The starting design was a nanobody that sat against a mostly helical face of a DUF721 domain-containing protein from the Parcubacteria group. The structures and binding effects described here came from a prediction model, so they are presumably sensible estimates, but none was measured.

Target: MWTRLKNIIPLVTSRLNLEKQSEEQRIYLLWSSTISRAYGAEYRDRFKPTNFRNKTLFVTCPNSVWVNELQMKSGELAGKINQEIGFSAVERIKFFC

Starting nanobody: QVQLVESGGGLVQAGGSLRLSCAASRSIFIFNKMGWYRQAPGKQRELVADILSSGVAFYADSVKGRFTIARDNAKNTAYLQMNSLKPEDTAVYYCNAYESDSLFRSLWGQGTQVTVSS

In silico complex, binder last:
Amino acid sequence: MWTRLKNIIPLVTSRLNLEKQSEEQRIYLLWSSTISRAYGAEYRDRFKPTNFRNKTLFVTCPNSVWVNELQMKSGELAGKINQEIGFSAVERIKFFC
Amino acid sequence: QVQLVESGGGLVQAGGSLRLSCAASRSIFIFNKMGWYRQAPGKQRELVADILSSGVAFYADSVKGRFTIARDNAKNTAYLQMNSLKPEDTAVYYCNAYESDSLFRSLWGQGTQVTVSS
């Protein structure tokens, strides 16, 4: 039945795309997913990843007041990304305006 | 199991005020975010305001300066103070919260009607 094949193909394609993407791009996708689950979809647009280097994920924020909230949760957020990717890829998250 | 119950809705004339309450059945310290959404007939549900566990708040442009969101952790309640109400604020208002547990789940109340007459 075509419907079951259509459902399987998008899932397989999604996994292959993640595996082919650079570690940086995979972390950005996992950031977007993680922040959406933690705070809702609106927060993808409020907190955008801009760089990943030396196991540090850099994320923009709307202003310094928002930084305090997410910085306090940064260990939990990094832990969720690492759990999904399967190793300690992200050691730190830094938020800036 | 956590439940959210909205109250404080009703009928009010334009320019008037209402205060909505969202009472949680358990401590609200477990929520990353609490917020208020509204939905008018025939329209999509929209975010009105939200507040993080730290007290940091966001407001939709259409309500900035008129509405204030707050958390009272001692009462396990979030509030939406709505001042200078306009007929376009007429909607069902829903409380929403995002848990910080391992599943990162959202919770919704049943809604409370706000009607602003001209």

Numbering runs sequentially along each chain, without an antibody scheme. CDR1 hydrogen-bonded to the backbone of the target's Ala38 and Tyr39. CDR2 covered the target's Tyr43, Trp66 and Glu69, while CDR3 lay over its Arg37, Ala38 and Lys80. The binder's framework residues Tyr37 and Leu47 met target Glu42.

## Step 1: L52F, Y98I

With L52F in CDR2 and Y98I in CDR3, the nanobody outperformed the start in silico and became the incumbent. Phe52 kept leucine's target partners, Tyr39, Tyr43, Trp66 and Glu69, while Ile98 held target Ala38 and Tyr39 but let go of Gly40. A ring may suit that aromatic cluster, though neither substitution was tested alone.

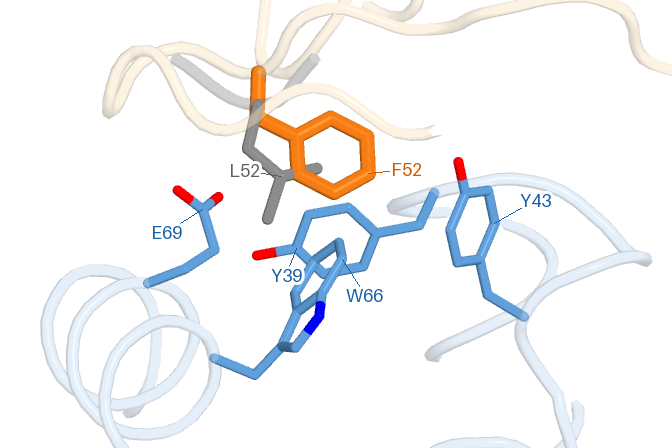
L52F beside target Tyr39, Tyr43, Trp66 and Glu69, with the old side chain gray, the new one orange and target residues blue. Only one of the repeated predictions is pictured each time, with dashes for its possible hydrogen bonds; the text follows the consensus of the predictions, so the two can differ.

## Step 2: V56I, F58G, F104W

Adding V56I and F58G in CDR2 and F104W in CDR3 made binding more likely, by the model, and all three were kept. Trp104 retained phenylalanine's contacts and also reached target Thr34 and Leu77. Ile56 added target Glu69 to Val65 and Trp66, whereas Gly58 gave up packing against target Tyr43 and Arg46. Broader coverage by the two larger side chains plausibly outweighed that loss.

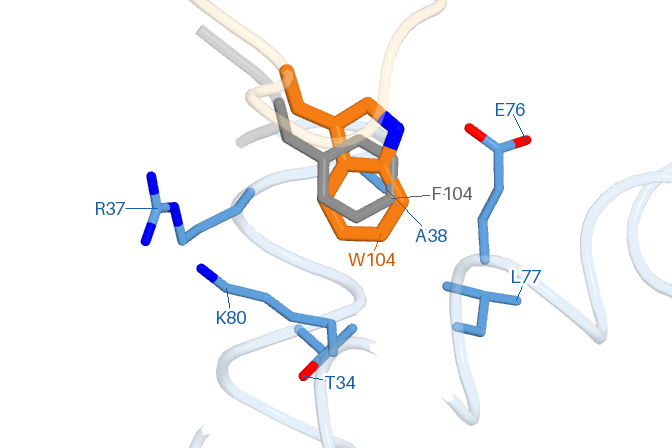
F104W among target Thr34, Arg37, Ala38, Glu76, Leu77 and Lys80.

## Step 3: N32L, K33R, W104F

N32L and K33R in CDR1, together with W104F, underperformed badly in silico, and the model could not place the variant reliably. The binder's Asn32 and Lys33 had hydrogen-bonded to the target's backbone. Leucine's side chain cannot do that, and shrinking Trp104 probably cost packing too.

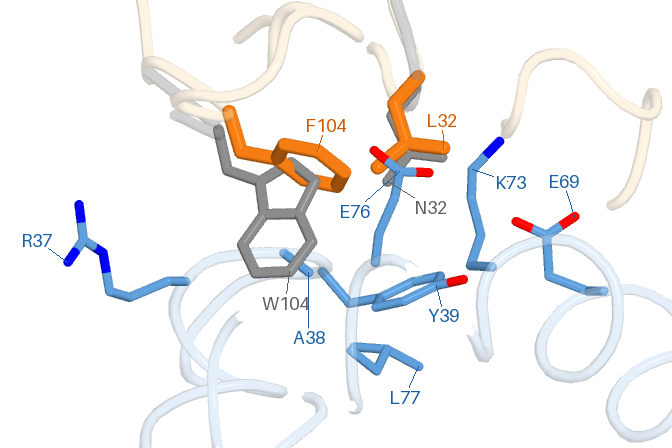
W104F and N32L overlaid on the earlier pose, near target Arg37, Ala38 and Lys73.

## Step 4: S54H, I56Y

The CDR2 pair S54H and I56Y left the design less likely to bind, by the model. His54 rested against target Trp66 and Glu69 but lacked serine's hydrogen bond to the latter. Tyr56 kept only Trp66 of isoleucine's three target partners. Either loss could explain the decline.

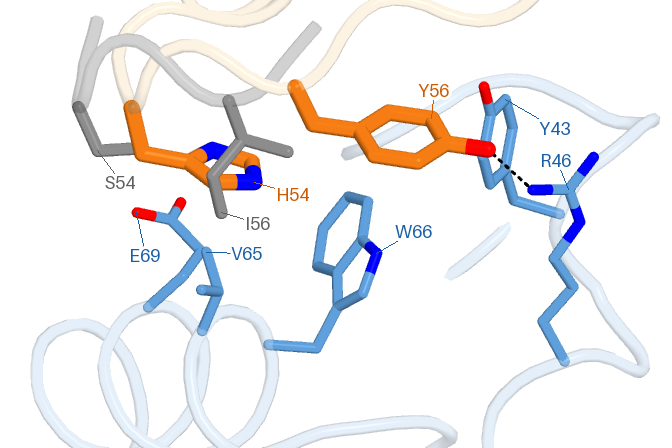
I56Y and S54H beside target Val65, Trp66 and Glu69.

## Step 5: I56F, I98L, S100L

Combining I56F, I98L and S100L made binding far less likely, by the model, and no dependable pose emerged. The binder's Ser100 had only grazed the target, but Ile56 and Ile98 had both packed against it. Since their replacements were also hydrophobic, side-chain shape may have been the problem.

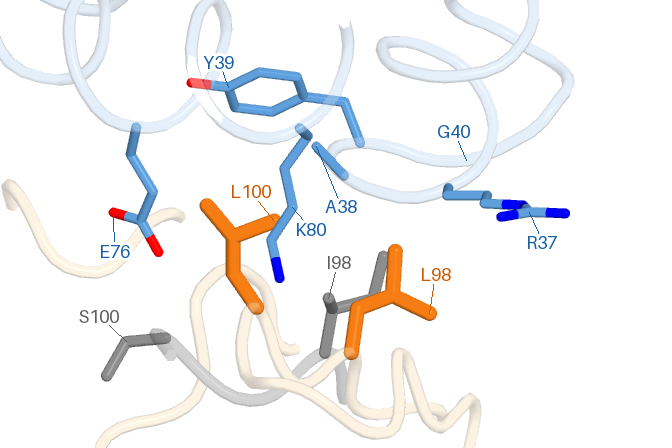
I98L and S100L near target Ala38, Tyr39 and Glu76.

## Step 6: N32Y, D50I, I56V

The variant carrying N32Y, D50I and I56V fell far below the incumbent in silico, with its placement uncertain. Valine had already been tolerated at binder position 56. The likelier causes were disruption of Asn32's hydrogen bond to target Ala38 and of Asp50's to target Tyr43.

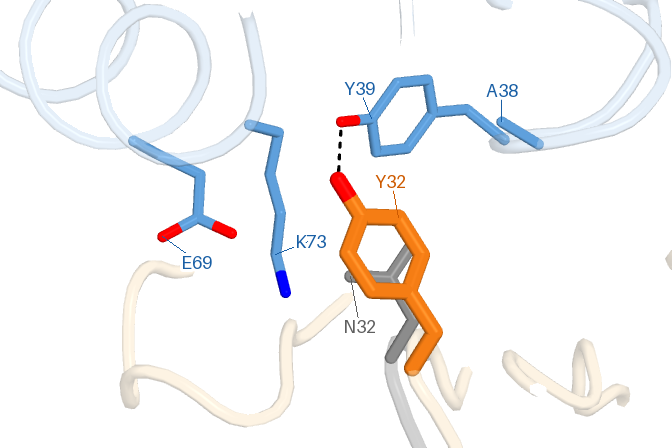
N32Y beside target Ala38, Tyr39, Glu69 and Lys73.

## Step 7: D50F, I56H

D50F and I56H, both in CDR2, also underperformed heavily in silico and gave no trustworthy complex. Phenylalanine could not replace Asp50's hydrogen bond to target Tyr43, and histidine put a polar ring where Ile56 had met target Val65 and Trp66. Both may have hurt.

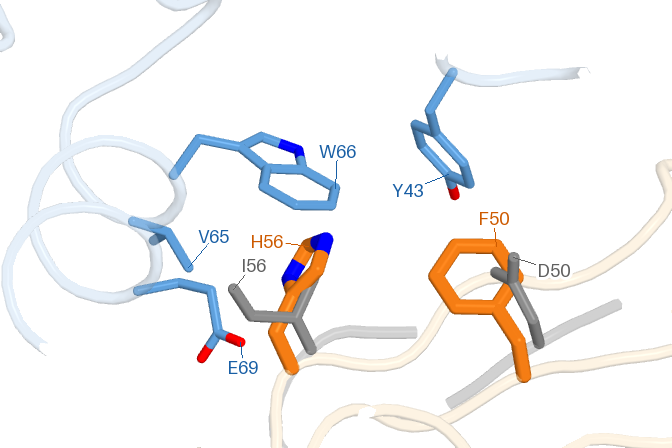
I56H and D50F with target Tyr43, Val65, Trp66 and Glu69.

## Step 8: F52Y, S54K, S100T

By the model, F52Y, S54K and S100T left the nanobody much less likely to bind, and its position was unresolved. Lysine might look attractive beside target Glu69, but it is far longer than the serine that had bonded there. Tyr52's added hydroxyl may also have fitted poorly among the target's aromatic rings.

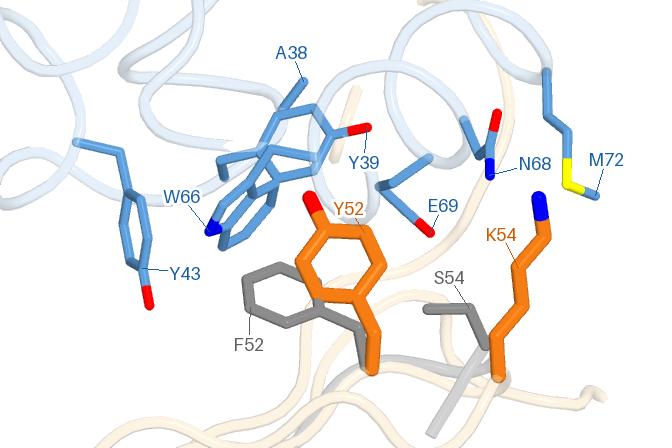
F52Y and S54K overlaid on the earlier pose, near target Tyr39, Tyr43, Trp66 and Glu69.

## Step 9: F52L, I98Y, W104F

Restoring three starting residues through F52L, I98Y and W104F underperformed sharply in silico, leaving no convincing pose. The variant differed from the start only by V56I and F58G. Perhaps, with the binder's Phe58 gone, the interface depended more on the packing of Phe52, Ile98 or Trp104.

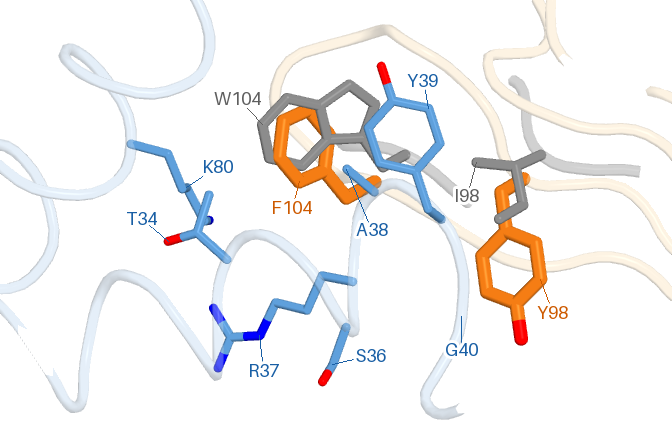
W104F and I98Y near target Thr34, Arg37, Ala38 and Tyr39.

## Step 10: A57T

A57T, a lone substitution in CDR2, outperformed the incumbent in silico and was carried forward. Neither alanine nor threonine touched the target consistently, although the binder's Lys33 regained packing against target Tyr39. The benefit was presumably indirect, since contacts at position 57 did not explain it.

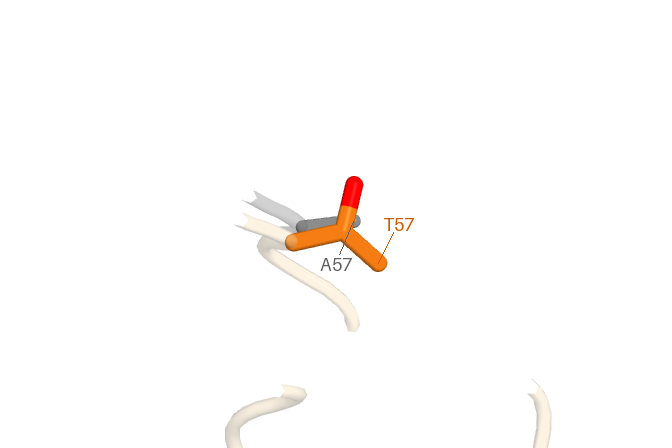
A57T, with no target residue close enough to draw.

## Step 11: F29S, S102P, L103T

F29S in CDR1, with S102P and L103T in CDR3, produced a new incumbent that was more likely to bind, by the model. Pro102's backbone hydrogen-bonded to target Lys80, and the binder's Asp101 came against target Glu76 despite their like charges. Thr103 lost leucine's backbone bond to target Arg37, and position 29 stayed off the interface. Proline may have steadied the loop, but its share was not isolated.

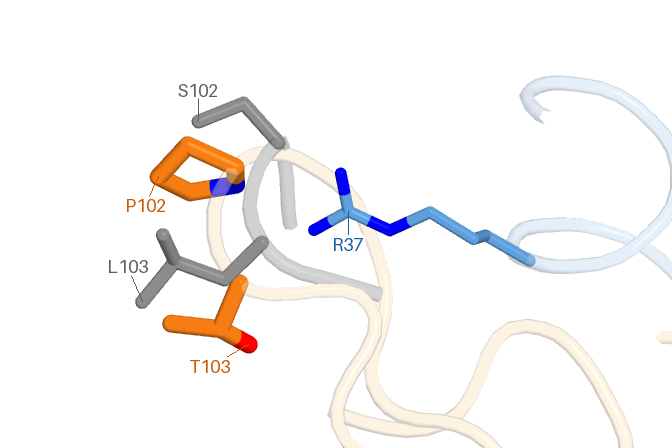
S102P and L103T near target Arg37.

## Step 12: F52D, S54Y, I56D

Changing CDR2 with F52D, S54Y and I56D made binding far less likely, by the model, which found no reliable arrangement. Two hydrophobic side chains that had packed around target Trp66 became carboxylates. These would probably be costly to bury and could repel target Glu69, which had been Ser54's partner.

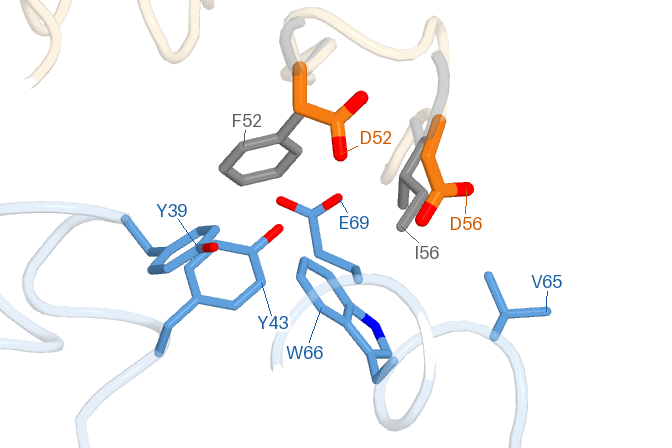
I56D and F52D overlaid on the earlier pose, near target Tyr43, Val65, Trp66 and Glu69.

## Step 13: I30S, D101G, S106E

I30S, D101G and S106E performed about level with the incumbent in silico and were not kept. Binder positions 30 and 106 made no lasting contact before or after. Gly101 removed the like-charge pairing with target Glu76 but also the packing against it, so the effects may have cancelled.

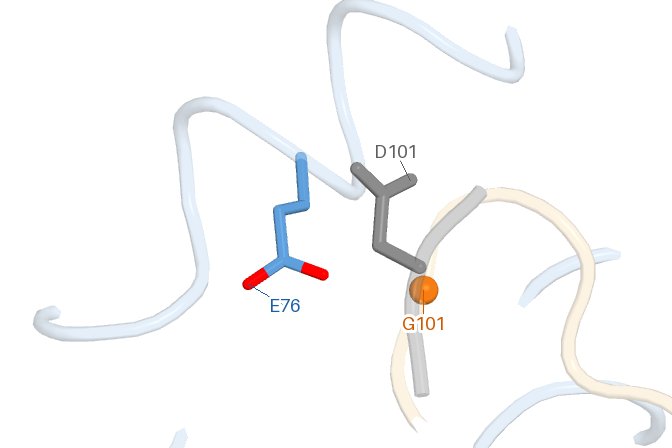
D101G beside target Glu76.

## Step 14: G58D, D101S, P102S

G58D, D101S and P102S underperformed by a wide margin in silico. Asp58 gained a hydrogen bond to target Tyr43 and a salt bridge to target Arg46, but the two serines only brushed the target, and the backbone bond to its Lys80 disappeared. A looser CDR3 may have outweighed the new polar contacts.

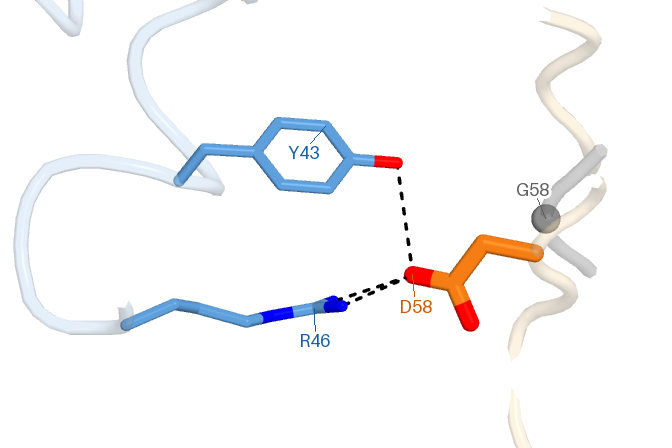
G58D with target Tyr43 and Arg46.

## Step 15: N32T, K33S, D50E

With N32T, K33S and D50E, the design was much less likely to bind, by the model, and could not be positioned with confidence. The original residues had hydrogen-bonded to target Ala38, Tyr39 and Tyr43, respectively. All three replacements were polar, which suggests that reach and geometry mattered as well.

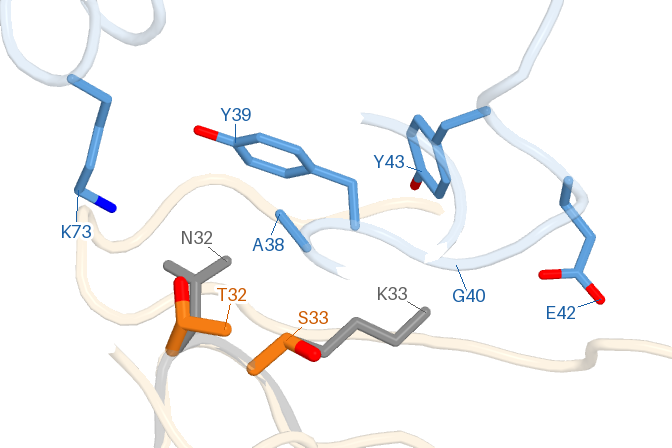
N32T and K33S overlaid on the earlier pose, near target Ala38, Tyr39 and Lys73.

## Step 16: S54N, D101L, P102Y

The incumbent far outperformed the S54N, D101L and P102Y variant in silico. Asn54 preserved the hydrogen bond to target Glu69, but Leu101 and Tyr102 lost hold of target Glu76 and Lys80, and the pose shifted. That pointed tentatively to the CDR3 substitutions.

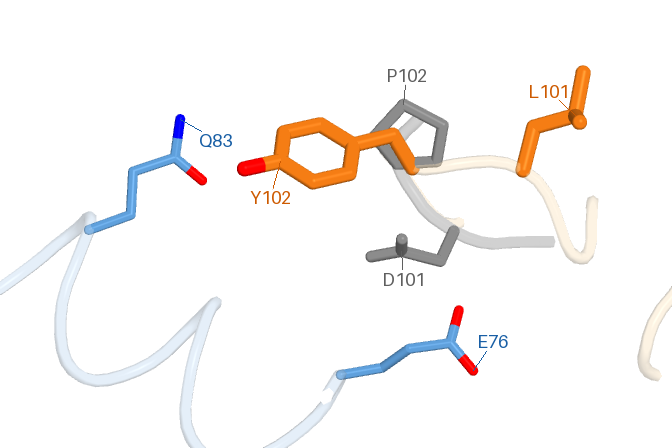
D101L and P102Y near target Glu76 and Gln83.

## Step 17: S53E

S53E in CDR2 left the design about as likely to bind, by the model, and the incumbent stayed. Serine had scarcely reached target Lys73, whereas glutamate formed a salt bridge with it. Such a pair may do little more than repay the cost of shedding water.

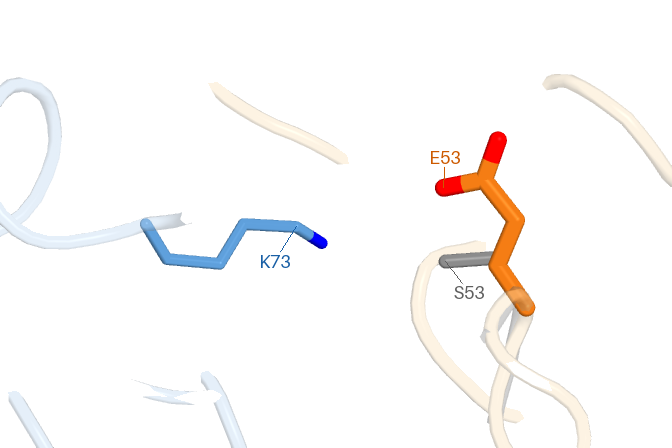
S53E beside target Lys73.

## Step 18: I98Q, D101Y, W104I

Three CDR3 substitutions, I98Q, D101Y and W104I, underperformed severely in silico and yielded no credible pose. Glutamine put a polar group where Ile98 had met target Ala38 and Tyr39, and isoleucine was probably too small to cover Trp104's patch.

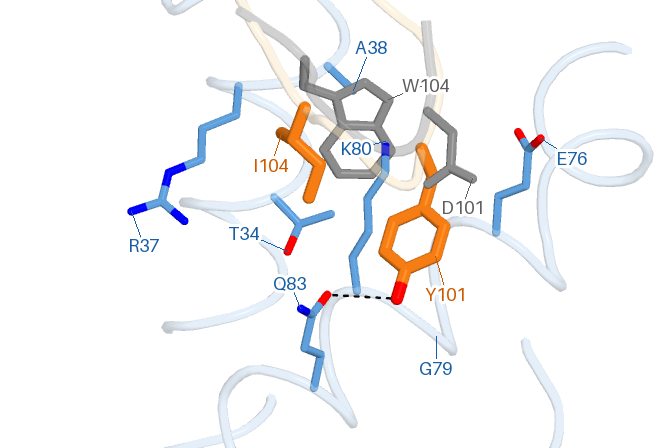
W104I and D101Y near target Thr34, Arg37, Glu76 and Lys80.

## The resulting design and what the target favored

The best design was the incumbent from step 11, which far outperformed the start in silico. It carried F29S, L52F, V56I, A57T, F58G, Y98I, S102P, L103T and F104W.

Final nanobody: QVQLVESGGGLVQAGGSLRLSCAASRSISIFNKMGWYRQAPGKQRELVADIFSSGITGYADSVKGRFTIARDNAKNTAYLQMNSLKPEDTAVYYCNAIESDPTWRSLWGQGTQVTVSS

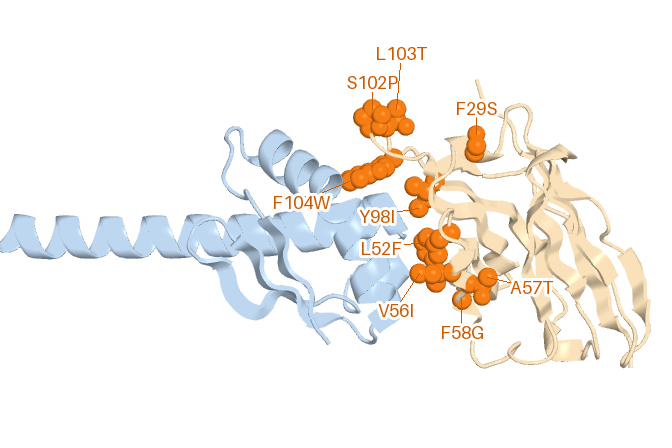
The final complex, with the target pale blue, the binder pale orange and side chains changed from the start as orange spheres.

The predictions favored a binder covering two patches. In CDR2, Phe52 lay among target Tyr39, Tyr43 and Trp66, with branched Ile56 against target Val65. In CDR3, Ile98 met target Ala38 and Tyr39, the broad Trp104 spanned target Thr34 and Leu77, and Pro102 offered its backbone to target Lys80.

Around that packing, they favored keeping the binder's original hydrogen-bonding residues: Asn32 and Lys33 for the target's backbone, and Tyr37, Asp50 and Ser54 for its Glu42, Tyr43 and Glu69. They disfavored variants with acids at binder positions 52 and 56, rings at 56, smaller residues at 104 or no proline at 102, and variants with added salt bridges showed no predicted gain. Most substitutions came in groups, so these preferences remain inferences about individual positions.